# An antibody Fv against a putative pterin-4-alpha-carbinolamine dehydratase from Ulvibacterium

Target sequence: MEKLSERTITERLEKFERWQYKDGAIEANFTFKDFREAFSMMTHIAFECEAHNHHPDWTNVYNSLKIRLNTHDAGGVTEKDFQLAHSIEEIIL

Starting Fv: VH: QVHLEESGGGLVKPGGSLRLSCVASGFTFSNYRMSWIRQAPGKGLEWLSYIRADEDLTSNADSMKGRFTISRDNARSSLYLQVHSLRVEDTAVYYCARIFVDREGNARWFDHWGQGTLVTVSS VL: QSALTQPPSASGTPGQRVTISCSGSSSNSIRLNVHWYQQLPGTAPKLLIYSDDNRPSGVPDRFSGSRSGTSASLAISGLRSEDEADYYCAAKDSFLKEDVFGTGTKVTVL

The two are predicted to dock like this:
């Protein structure tokens, strides 16, 4: 999987509703009604990550979830990251 | 005011094809996700598919597998559903709907609906 | 395909309160936002309630929604003859990445 240029990343992000390019990764922040809803979403996302064989660096604090995606083998953001970001948005939004 | 108008329904034989259209007005079409939903006579609502504003990203119900293709033309404020290999059980009213996305609440819903267009599949 | 479960019918006399339940299966249990749609006879559905308990502009305050645990409810207070319609709940099924409607409830005004 080939590393995308910052220009390509920025152009692709125009199609996504919640993601920004930050520090070598694409990142989204979600706020839920409560912890139960946040954790339920993480569980659904976890199954999707396994299906993609691609996993986020993410942080959950109570009802808040920050998700970061990059591809370590490529040294940056790839199409794999955008494919997973799309699936995550389908689960949450 | 937001208005959605479907067309392209009609009587078709099993195995046939139709292209359904929905013309939107009263809002900036290119800013909204759009959806198709159908309702068989005397039955409930069945979600079929939606398409995001950028024309490339779609989500489909399993029931659409390989027979239905959603598309849009933002320059013409139009949504389309190409239906192939039609079966008698595809007989339904097909609705065009606009999707509102609440990014703060992480939710979406169908905030405006068209009047529907009837597809009848009969030999 | 999974569907949200609703009673097939409900009825009341003018002025009464009618409630309609909506519950999910284990794969799409109602822990997410629930929306309600009204379909008058011979017409398209119309958004009635969004995100559990919010009314869009133009919907009378006698319509209210709630969600508790794994179920949701629509209440119609002060029932009127024009409320005779089919009512559908809706939610997202995150495993299927699909929107899912309830089975529908026909409300009859006696």
């Amino acid at each position: 999987m080939e590393k995308l240029s910052e220009r390509t990343i920025t152009e692709r992000l125009e199609k996504f509703e919640r993601w920004q390019y930050k520090d070598g990764a694409i990142e989204a922040n979600f706020t839920f009604k409560d912890f139960r809803e946040a954790f339920s979403m993480m569980t659904h996302i976890a199954f999707e990550c396994e299906a993609h064989n691609h996993h986020p660096d993410w942080t959950n604090v109570y009802n808040s979830l920050k998700i970061r995606l990059n591809t370590h083998d490529a040294g940056g953001v790839t199409e794999k990251d955008f494919q997973l970001a799309h699936s995550i948005e389908e689960i949450i939004l | 005011q937001v208005h959605l108008e479907e067309s392209g329904g009609g009587l078709v034989k099993p195995g046939g094809s139709l292209r359904l259209s929905c013309v939107a007005s009263g809002f900036t079409f290119s800013n909204y996700r759009m959806s198709w939903i159908r309702q068989a006579p005397g039955k409930g609502l069945e979600w079929l598919s939606y398409i995001r504003a950028d024309e490339d990203l779609t989500s489909n119900a399993d029931s659409m597998k390989g027979r239905f293709t959603i598309s849009r033309d933002n320059a013409r404020s139009s949504l389309y559903l190409q239906v192939h290999s039609l079966r008698v059980e595809d007989t339904a009213v097909y609705y065009c709907a606009r999707i509102f996305v609440d990014r703060e609440g992480n939710a979406r819903w169908f905030d405006h609906w068209g009047q529907g267009t009837l597809v009848t599949v009969s030999s | 395909q999974s569907a949200l479960t609703q009673p097939p019918s409900a009825s009341g006399t003018p002025g009464q309160r009618v409630t309609i339940s909506c519950s999910g299966s284990s794969s799409n249990s109602i822990r997410l936002n629930v929306h309600w749609y009204q379909q008058l006879p011979g017409t398209a559905p119309k958004l009635l309630i969004y995100s559990d308990d919010n009314r869009p502009s133009g919907v009378p305050d006698r319509f209210s929604g709630s969600r508790s645990g794994t179920s949701a409810s629509l209440a119609i207070s002060g029932l009127r003859s024009e409320d005779e319609a089919d009512y559908y709940c809706a939610a997202k099924d995150s495993f299927l990445k699909e929107d899912v409607f309830g089975t529908g409830t026909k409300v009859t005004v006696l």

The site combined helical surface, including the target's acidic Glu89 and Glu90, with Lys15 through Arg18, the stretch from Phe30 to Lys33 and the terminal Leu93. Antibody residues are marked heavy or light and numbered sequentially along each chain; unmarked residues are the target's. Every structure and binding effect here was a computer prediction, with nothing measured. Each variant was compared with the parent, meaning the best design up to that point.

## Heavy CDR3 and the loops around it

The first mutation was heavy R103Y, in CDR3. The starting Fv could not be placed reliably on the target, so heavy Arg103 had no assignable contacts. The variant scored above it and became the parent. Heavy Tyr103 lay against Arg18 and Leu93 and hydrogen-bonded to Arg18 through its own backbone. A neutral ring probably made a better neighbour for Arg18 than a second positive charge.

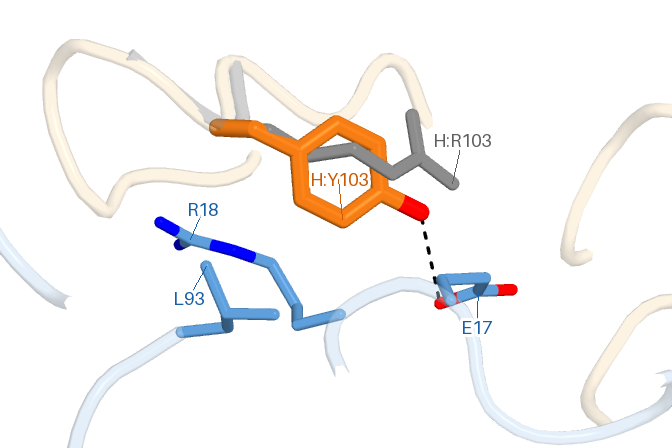
Heavy R103Y near Glu17, Arg18 and Leu93, with the old side chain gray, the new one orange and target residues blue. Dashes in these pictures mark polar contacts in a single prediction; the text follows the consensus of the predictions, so the two can differ.

Light S94T changed a CDR3 serine that rested on His44 and hydrogen-bonded to the Ile91 backbone. Predicted binding was essentially unchanged, and the parent stayed. Threonine touched both residues but bonded to His44 instead, apparently an even trade.

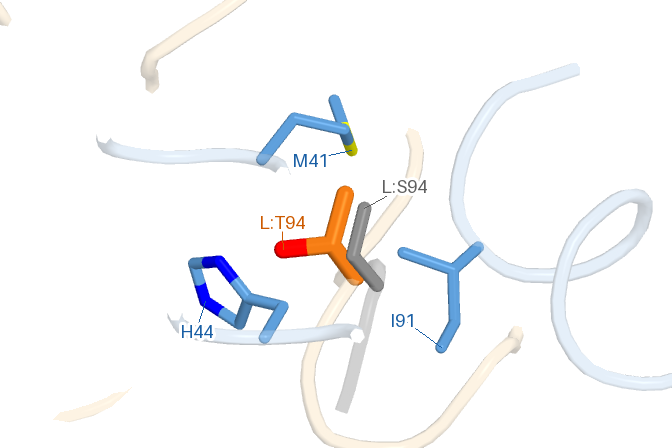
Light S94T beside Met41, His44 and Ile91.

In heavy CDR2, D54N removed the charge from an aspartate lying against Lys15. This variant scored level with the parent and was set aside. Asparagine only grazed Glu14, while heavy Arg52 gained a salt bridge to Glu90, which may have offset the loss.

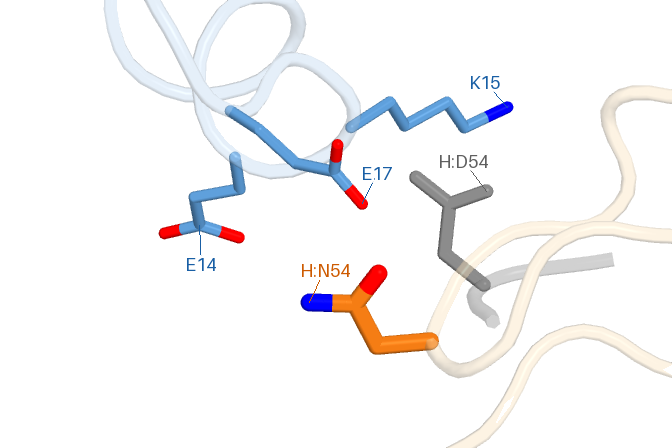
Heavy D54N with Glu14, Lys15 and Glu17.

Heavy Y103G took away the ring that covered Arg18 and Leu93. The modelled interface deteriorated, and no dependable pose remained. Glycine could in principle still make the backbone hydrogen bond, so the ring's packing, or its restraint of the loop, probably mattered.

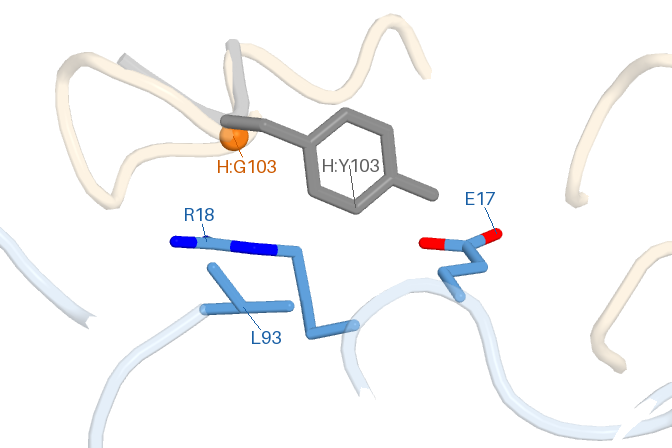
Heavy Y103G near Glu17, Arg18 and Leu93.

Next came heavy N106I + light S94Q. Heavy Asn106 had hydrogen-bonded to Arg18 and the Thr31 backbone and touched Phe32 and Ile92; light Ser94 had met His44 and Ile91. The pair made no real difference to predicted binding and was not kept. Isoleucine packed against Phe30, Phe32 and Ile92, and glutamine against Met41. Heavy Tyr103 gained contacts with Phe30 and Glu89, while light Lys92 lost its bond to the Ile92 backbone. These gains and losses may have cancelled.

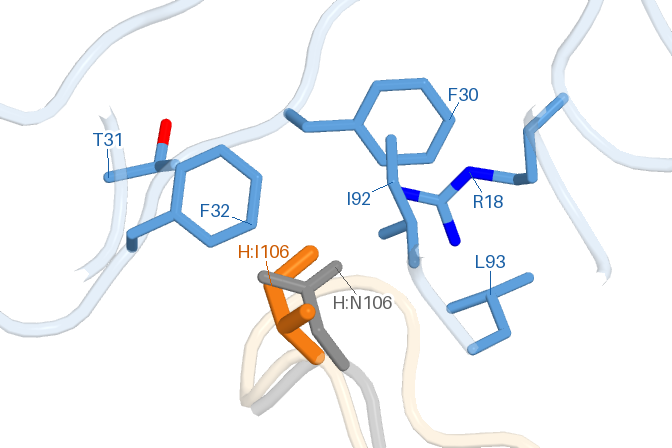
Heavy N106I among Arg18, Phe30, Thr31, Phe32, Ile92 and Leu93.

Heavy Y103D put a short acid in place of the ring against Arg18 and Leu93. It scored below the parent, and the complex could no longer be modelled with confidence. Aspartate might have paired with Arg18, but with arginine and glycine also behind tyrosine, the position seemed to prefer a large neutral surface.

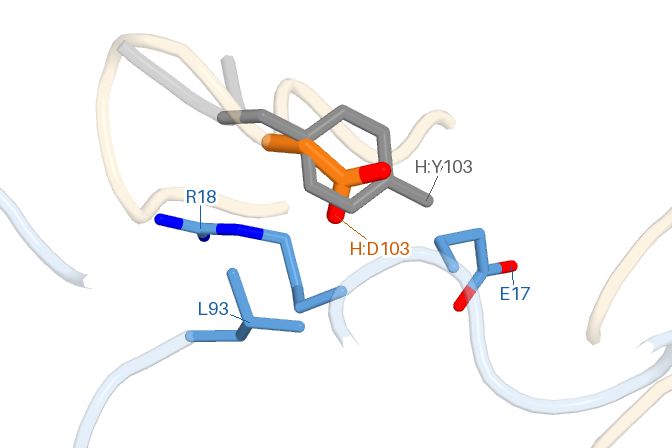
Heavy Y103D alongside Glu17, Arg18 and Leu93.

## Heavy CDR2 and the C-terminal helix

Heavy D56P replaced a residue with no consistent target contact. The modelled interface was neither better nor worse, so aspartate stayed. Proline made no lasting contact either, and the loop seemed to tolerate its rigidity.

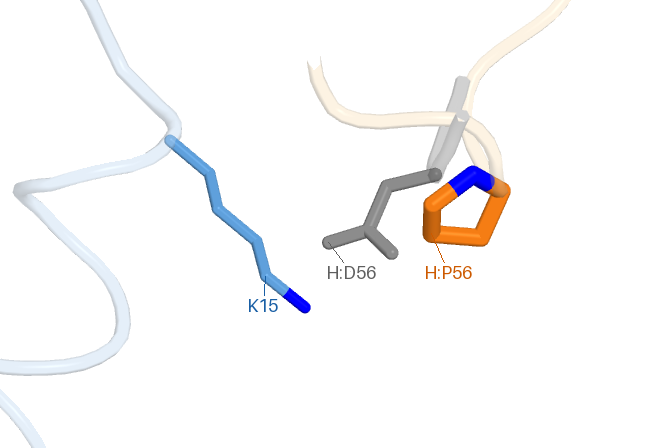
Heavy D56P near Lys15.

One position along, heavy L57Y altered a leucine that sat against Phe16 and His86. Predicted binding improved, making this the new parent. Tyrosine packed against His86 and Glu90, although light Lys92 lost its hydrogen bond to the Ile92 backbone. A broad ring with a polar tip plausibly suited this partly polar helix face better than leucine.

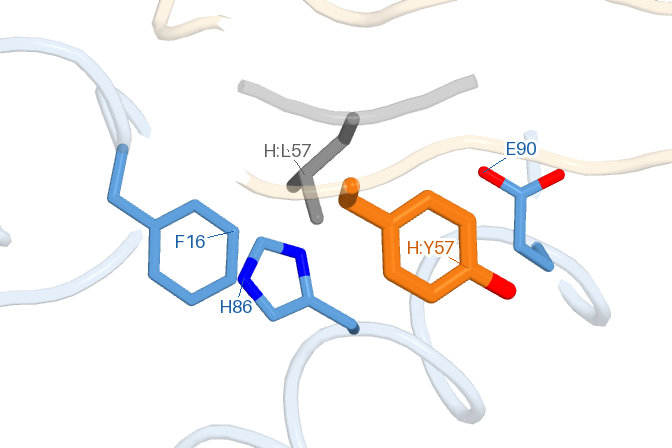
Heavy L57Y with Phe16, His86 and Glu90.

Heavy Y50T + A53W changed a tyrosine that packed against and hydrogen-bonded to Glu90, and an alanine that just reached Lys15. The variant scored far below the parent and had no credible pose. Threonine may have been too short to reach the helix, or tryptophan too bulky beside Lys15; the pair could not show which.

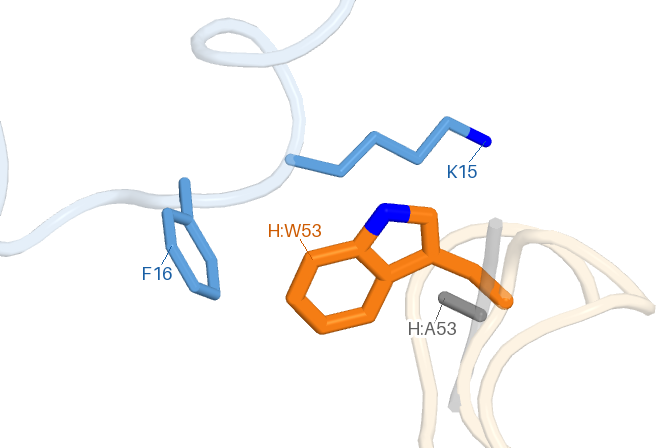
Heavy A53W near Lys15 and Phe16, with the variant laid onto the earlier design's pose.

In heavy CDR1, R33Y replaced an arginine that formed salt bridges with Glu89 and Glu90. Predicted binding held steady, and the parent was retained. Tyrosine only brushed Glu89, and heavy Arg52 came away from His86.

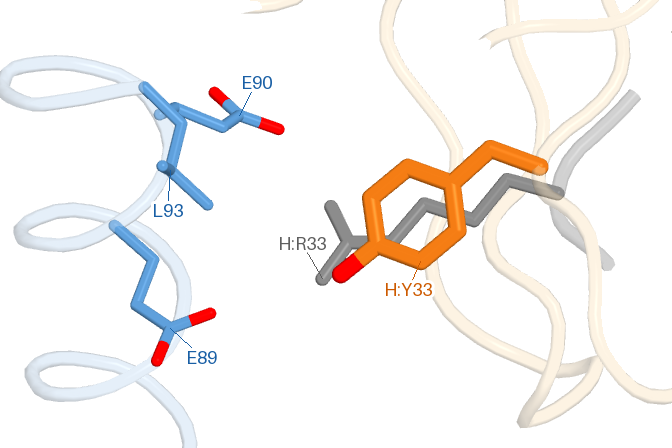
Heavy R33Y facing Glu89, Glu90 and Leu93.

Heavy R33T exchanged the same salt-bridging arginine for a small polar residue. It also scored alongside the parent and was not adopted. Threonine had no persistent target contact. Together, the two variants suggested that these bridges added little, perhaps because pairing charges barely repays the cost of stripping away their water.

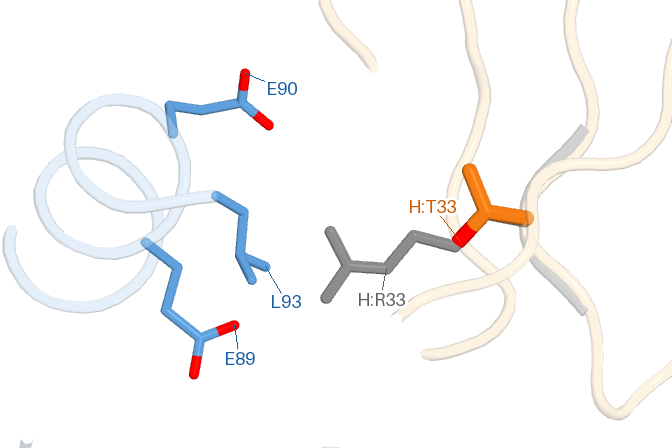
Heavy R33T facing Glu89, Glu90 and Leu93.

Light S94Y introduced a ring where serine had contacted His44 and the Ile91 backbone. The modelled interface was no better or worse, and serine remained. Tyrosine spread over Met41, His44 and Ile91, but the backbone hydrogen bond disappeared, as did light Lys97's packing against Glu90. As with threonine and glutamine, one set of contacts seemed simply to replace another.

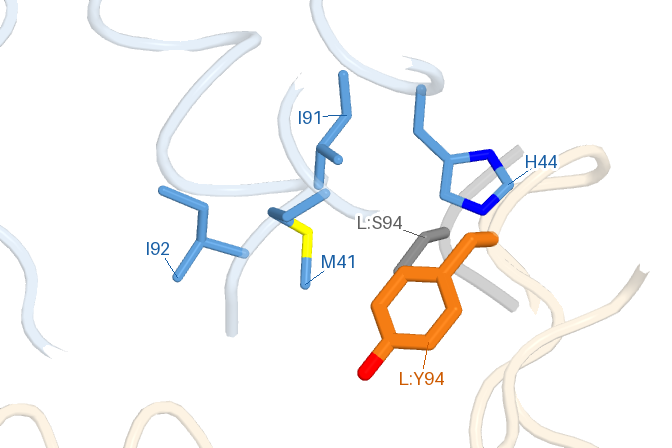
Light S94Y among Met41, His44, Ile91 and Ile92.

Heavy R108K kept the charge of a CDR3 arginine that was salt-bridged to Glu90. It scored above the parent and was carried forward. Lysine instead lay against Leu93 and hydrogen-bonded to its backbone. Heavy CDR2 gained contacts too: heavy Arg52 bonded to the Lys15 backbone, heavy Tyr57 reached Phe16, and the heavy Thr58 backbone bonded to His86. The slimmer side chain may have let the whole Fv settle more snugly.

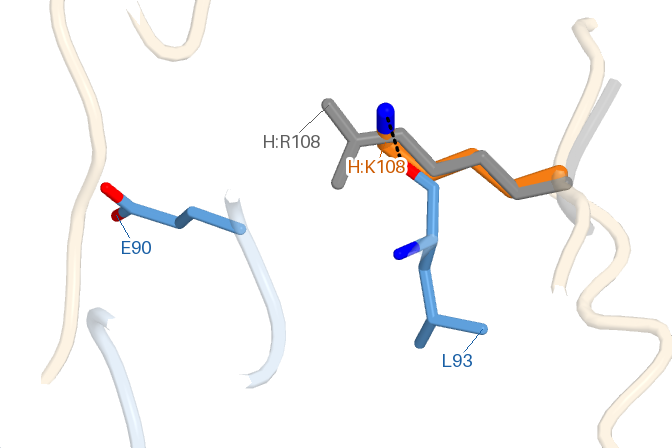
Heavy R108K beside Glu90 and Leu93.

Heavy Y50R + T58G changed two residues that now met His86, the tyrosine by packing and the threonine through its backbone. Predicted binding was reduced. Arginine scarcely reached Glu90, and glycine had no stable contact. Heavy Ser30 and heavy Arg52 also lost their bonds to Lys15, and the latter left Phe16. Either mutation could have loosened the loop and its neighbours.

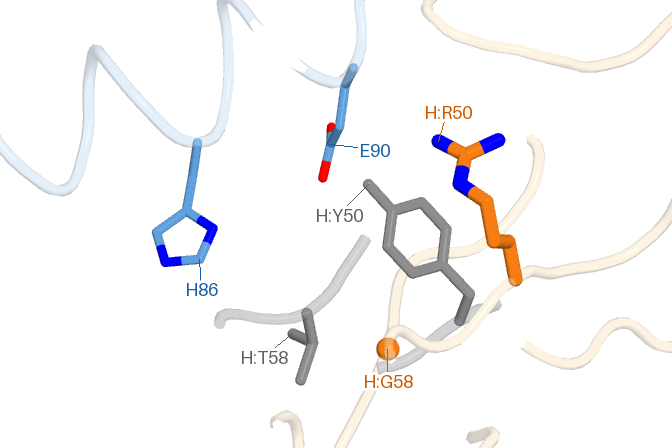
Heavy Y50R + T58G near His86 and Glu90.

## Light CDR1 and the heavy-chain rim

Light L32I swapped isomers at a CDR1 position without regular target contact. Predicted binding did not move appreciably, and leucine was kept. Isoleucine touched Glu37, but a hydrocarbon against an acidic side chain probably offered little.

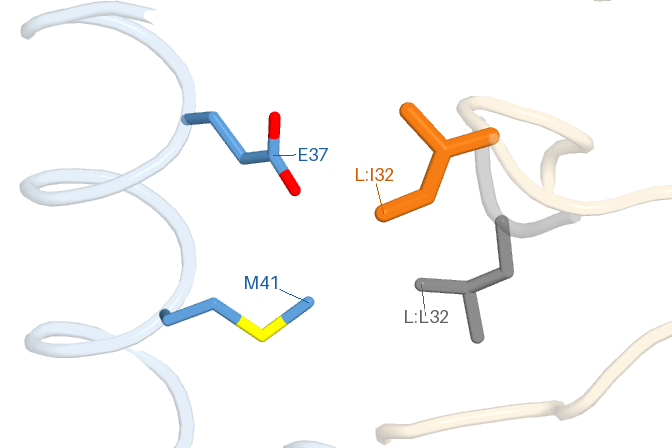
Light L32I near Glu37 and Met41.

Its neighbour, light Arg31, also had no settled partner when light R31N was tried. The variant scored about even with the parent, which stayed. Asparagine made only glancing contact with Glu37, consistent with a loosely engaged edge.

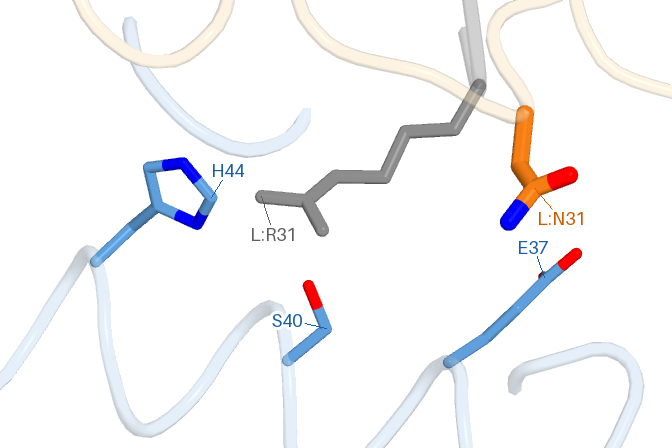
Light R31N with Glu37, Ser40 and His44.

Heavy D56L + A107Y changed two marginal contacts, the aspartate's with Arg12 and the alanine's with Leu93. The modelled interface improved, and both mutations entered the parent. Leucine packed against Arg12, tyrosine lightly touched Glu37 and Leu93, and heavy Asn31 gained a hydrogen bond to Lys15. Leucine may have used the hydrocarbon stem of Arg12, but neither mutation was tested alone, so the credit could not be divided.

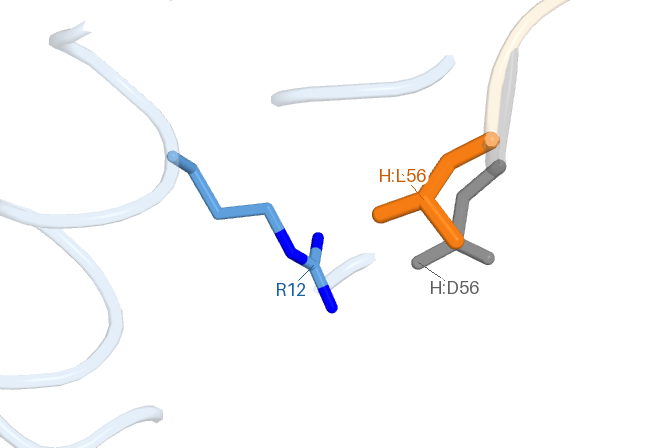
Heavy D56L beside Arg12.

Heavy Y57R + S59G replaced a tyrosine that by now hydrogen-bonded to Arg12 and Glu79 and packed against Phe16, Glu79, Phe82, Gln83 and His86, along with a serine bonded to Glu90. Predicted binding was greatly reduced. Arginine bonded to His86 and the Lys15 backbone and formed a salt bridge with Glu89, while glycine held no contact. Heavy Arg33 switched from Glu89 to Glu17, heavy Tyr50 bonded to Glu90, and heavy Ser30 and heavy Asn31 let go of Lys15. The new polar pairs probably could not replace the ring's broad fit, though losing the serine may also have contributed.

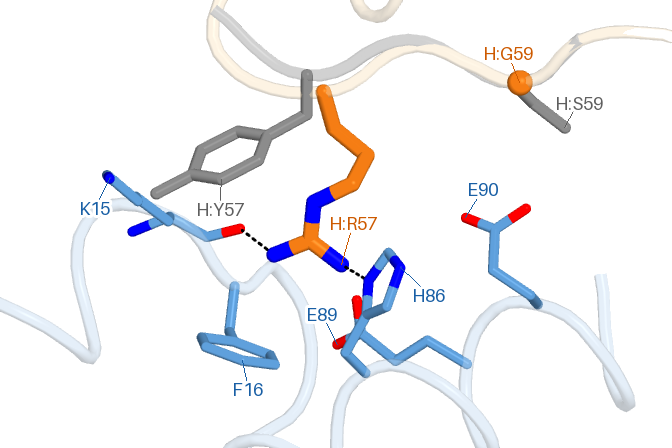
Heavy Y57R + S59G among Lys15, Phe16, His86, Glu89 and Glu90, with the old binder laid onto the new pose.

## The complex and what the target wants

The best design carried heavy D56L + L57Y + R103Y + A107Y + R108K, with the light chain unchanged. It scored far above the start and had a confidently predicted interface.

Final Fv: VH: QVHLEESGGGLVKPGGSLRLSCVASGFTFSNYRMSWIRQAPGKGLEWLSYIRADELYTSNADSMKGRFTISRDNARSSLYLQVHSLRVEDTAVYYCARIFVDYEGNYKWFDHWGQGTLVTVSS VL: QSALTQPPSASGTPGQRVTISCSGSSSNSIRLNVHWYQQLPGTAPKLLIYSDDNRPSGVPDRFSGSRSGTSASLAISGLRSEDEADYYCAAKDSFLKEDVFGTGTKVTVL

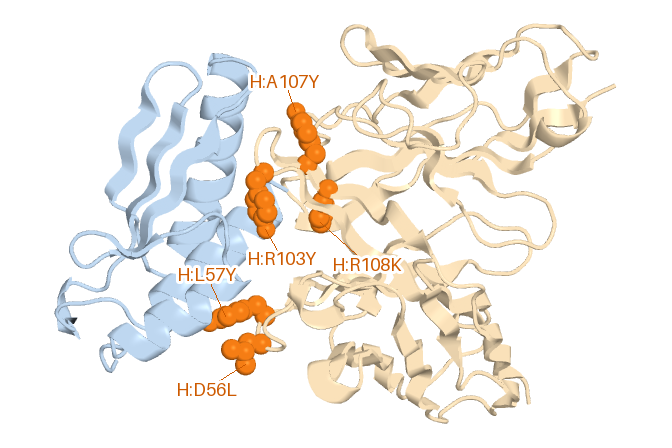
The whole final complex, with the target pale blue, the binder pale orange and side chains that differ from the start as orange spheres.

The predictions favored tyrosine at two places: heavy 103, against Arg18, and heavy 57, on the surface around Phe16, Phe82 and His86. They preferred lysine to arginine at heavy 108, beside Leu93, and favored heavy Leu56 and heavy Tyr107 as a pair. Hydrogen bonds from heavy Ser30, Asn31 and Arg52 to the target's Lys15, from heavy Thr58 to His86 and from heavy Ser59 to Glu90 surrounded this packing.

In the final model, light Lys92 held the backbone at the target's C-terminus, and light Lys97 paired with Glu48 and Glu90, though neither was varied. Light Arg31 now reached Glu37, while light Arg67 sat close to the like-charged Lys33. Heavy 33 and 54 and light 31, 32 and 94 tolerated the substitutions tried without benefiting from them.

The predictions argued against glycine, aspartate or arginine at heavy 103, and against the paired mutations that removed heavy Tyr50 or heavy Tyr57. Despite its exposed glutamates, this target's modelled preference was for well-fitted aromatic packing supported by hydrogen bonds, more than for additional arginines.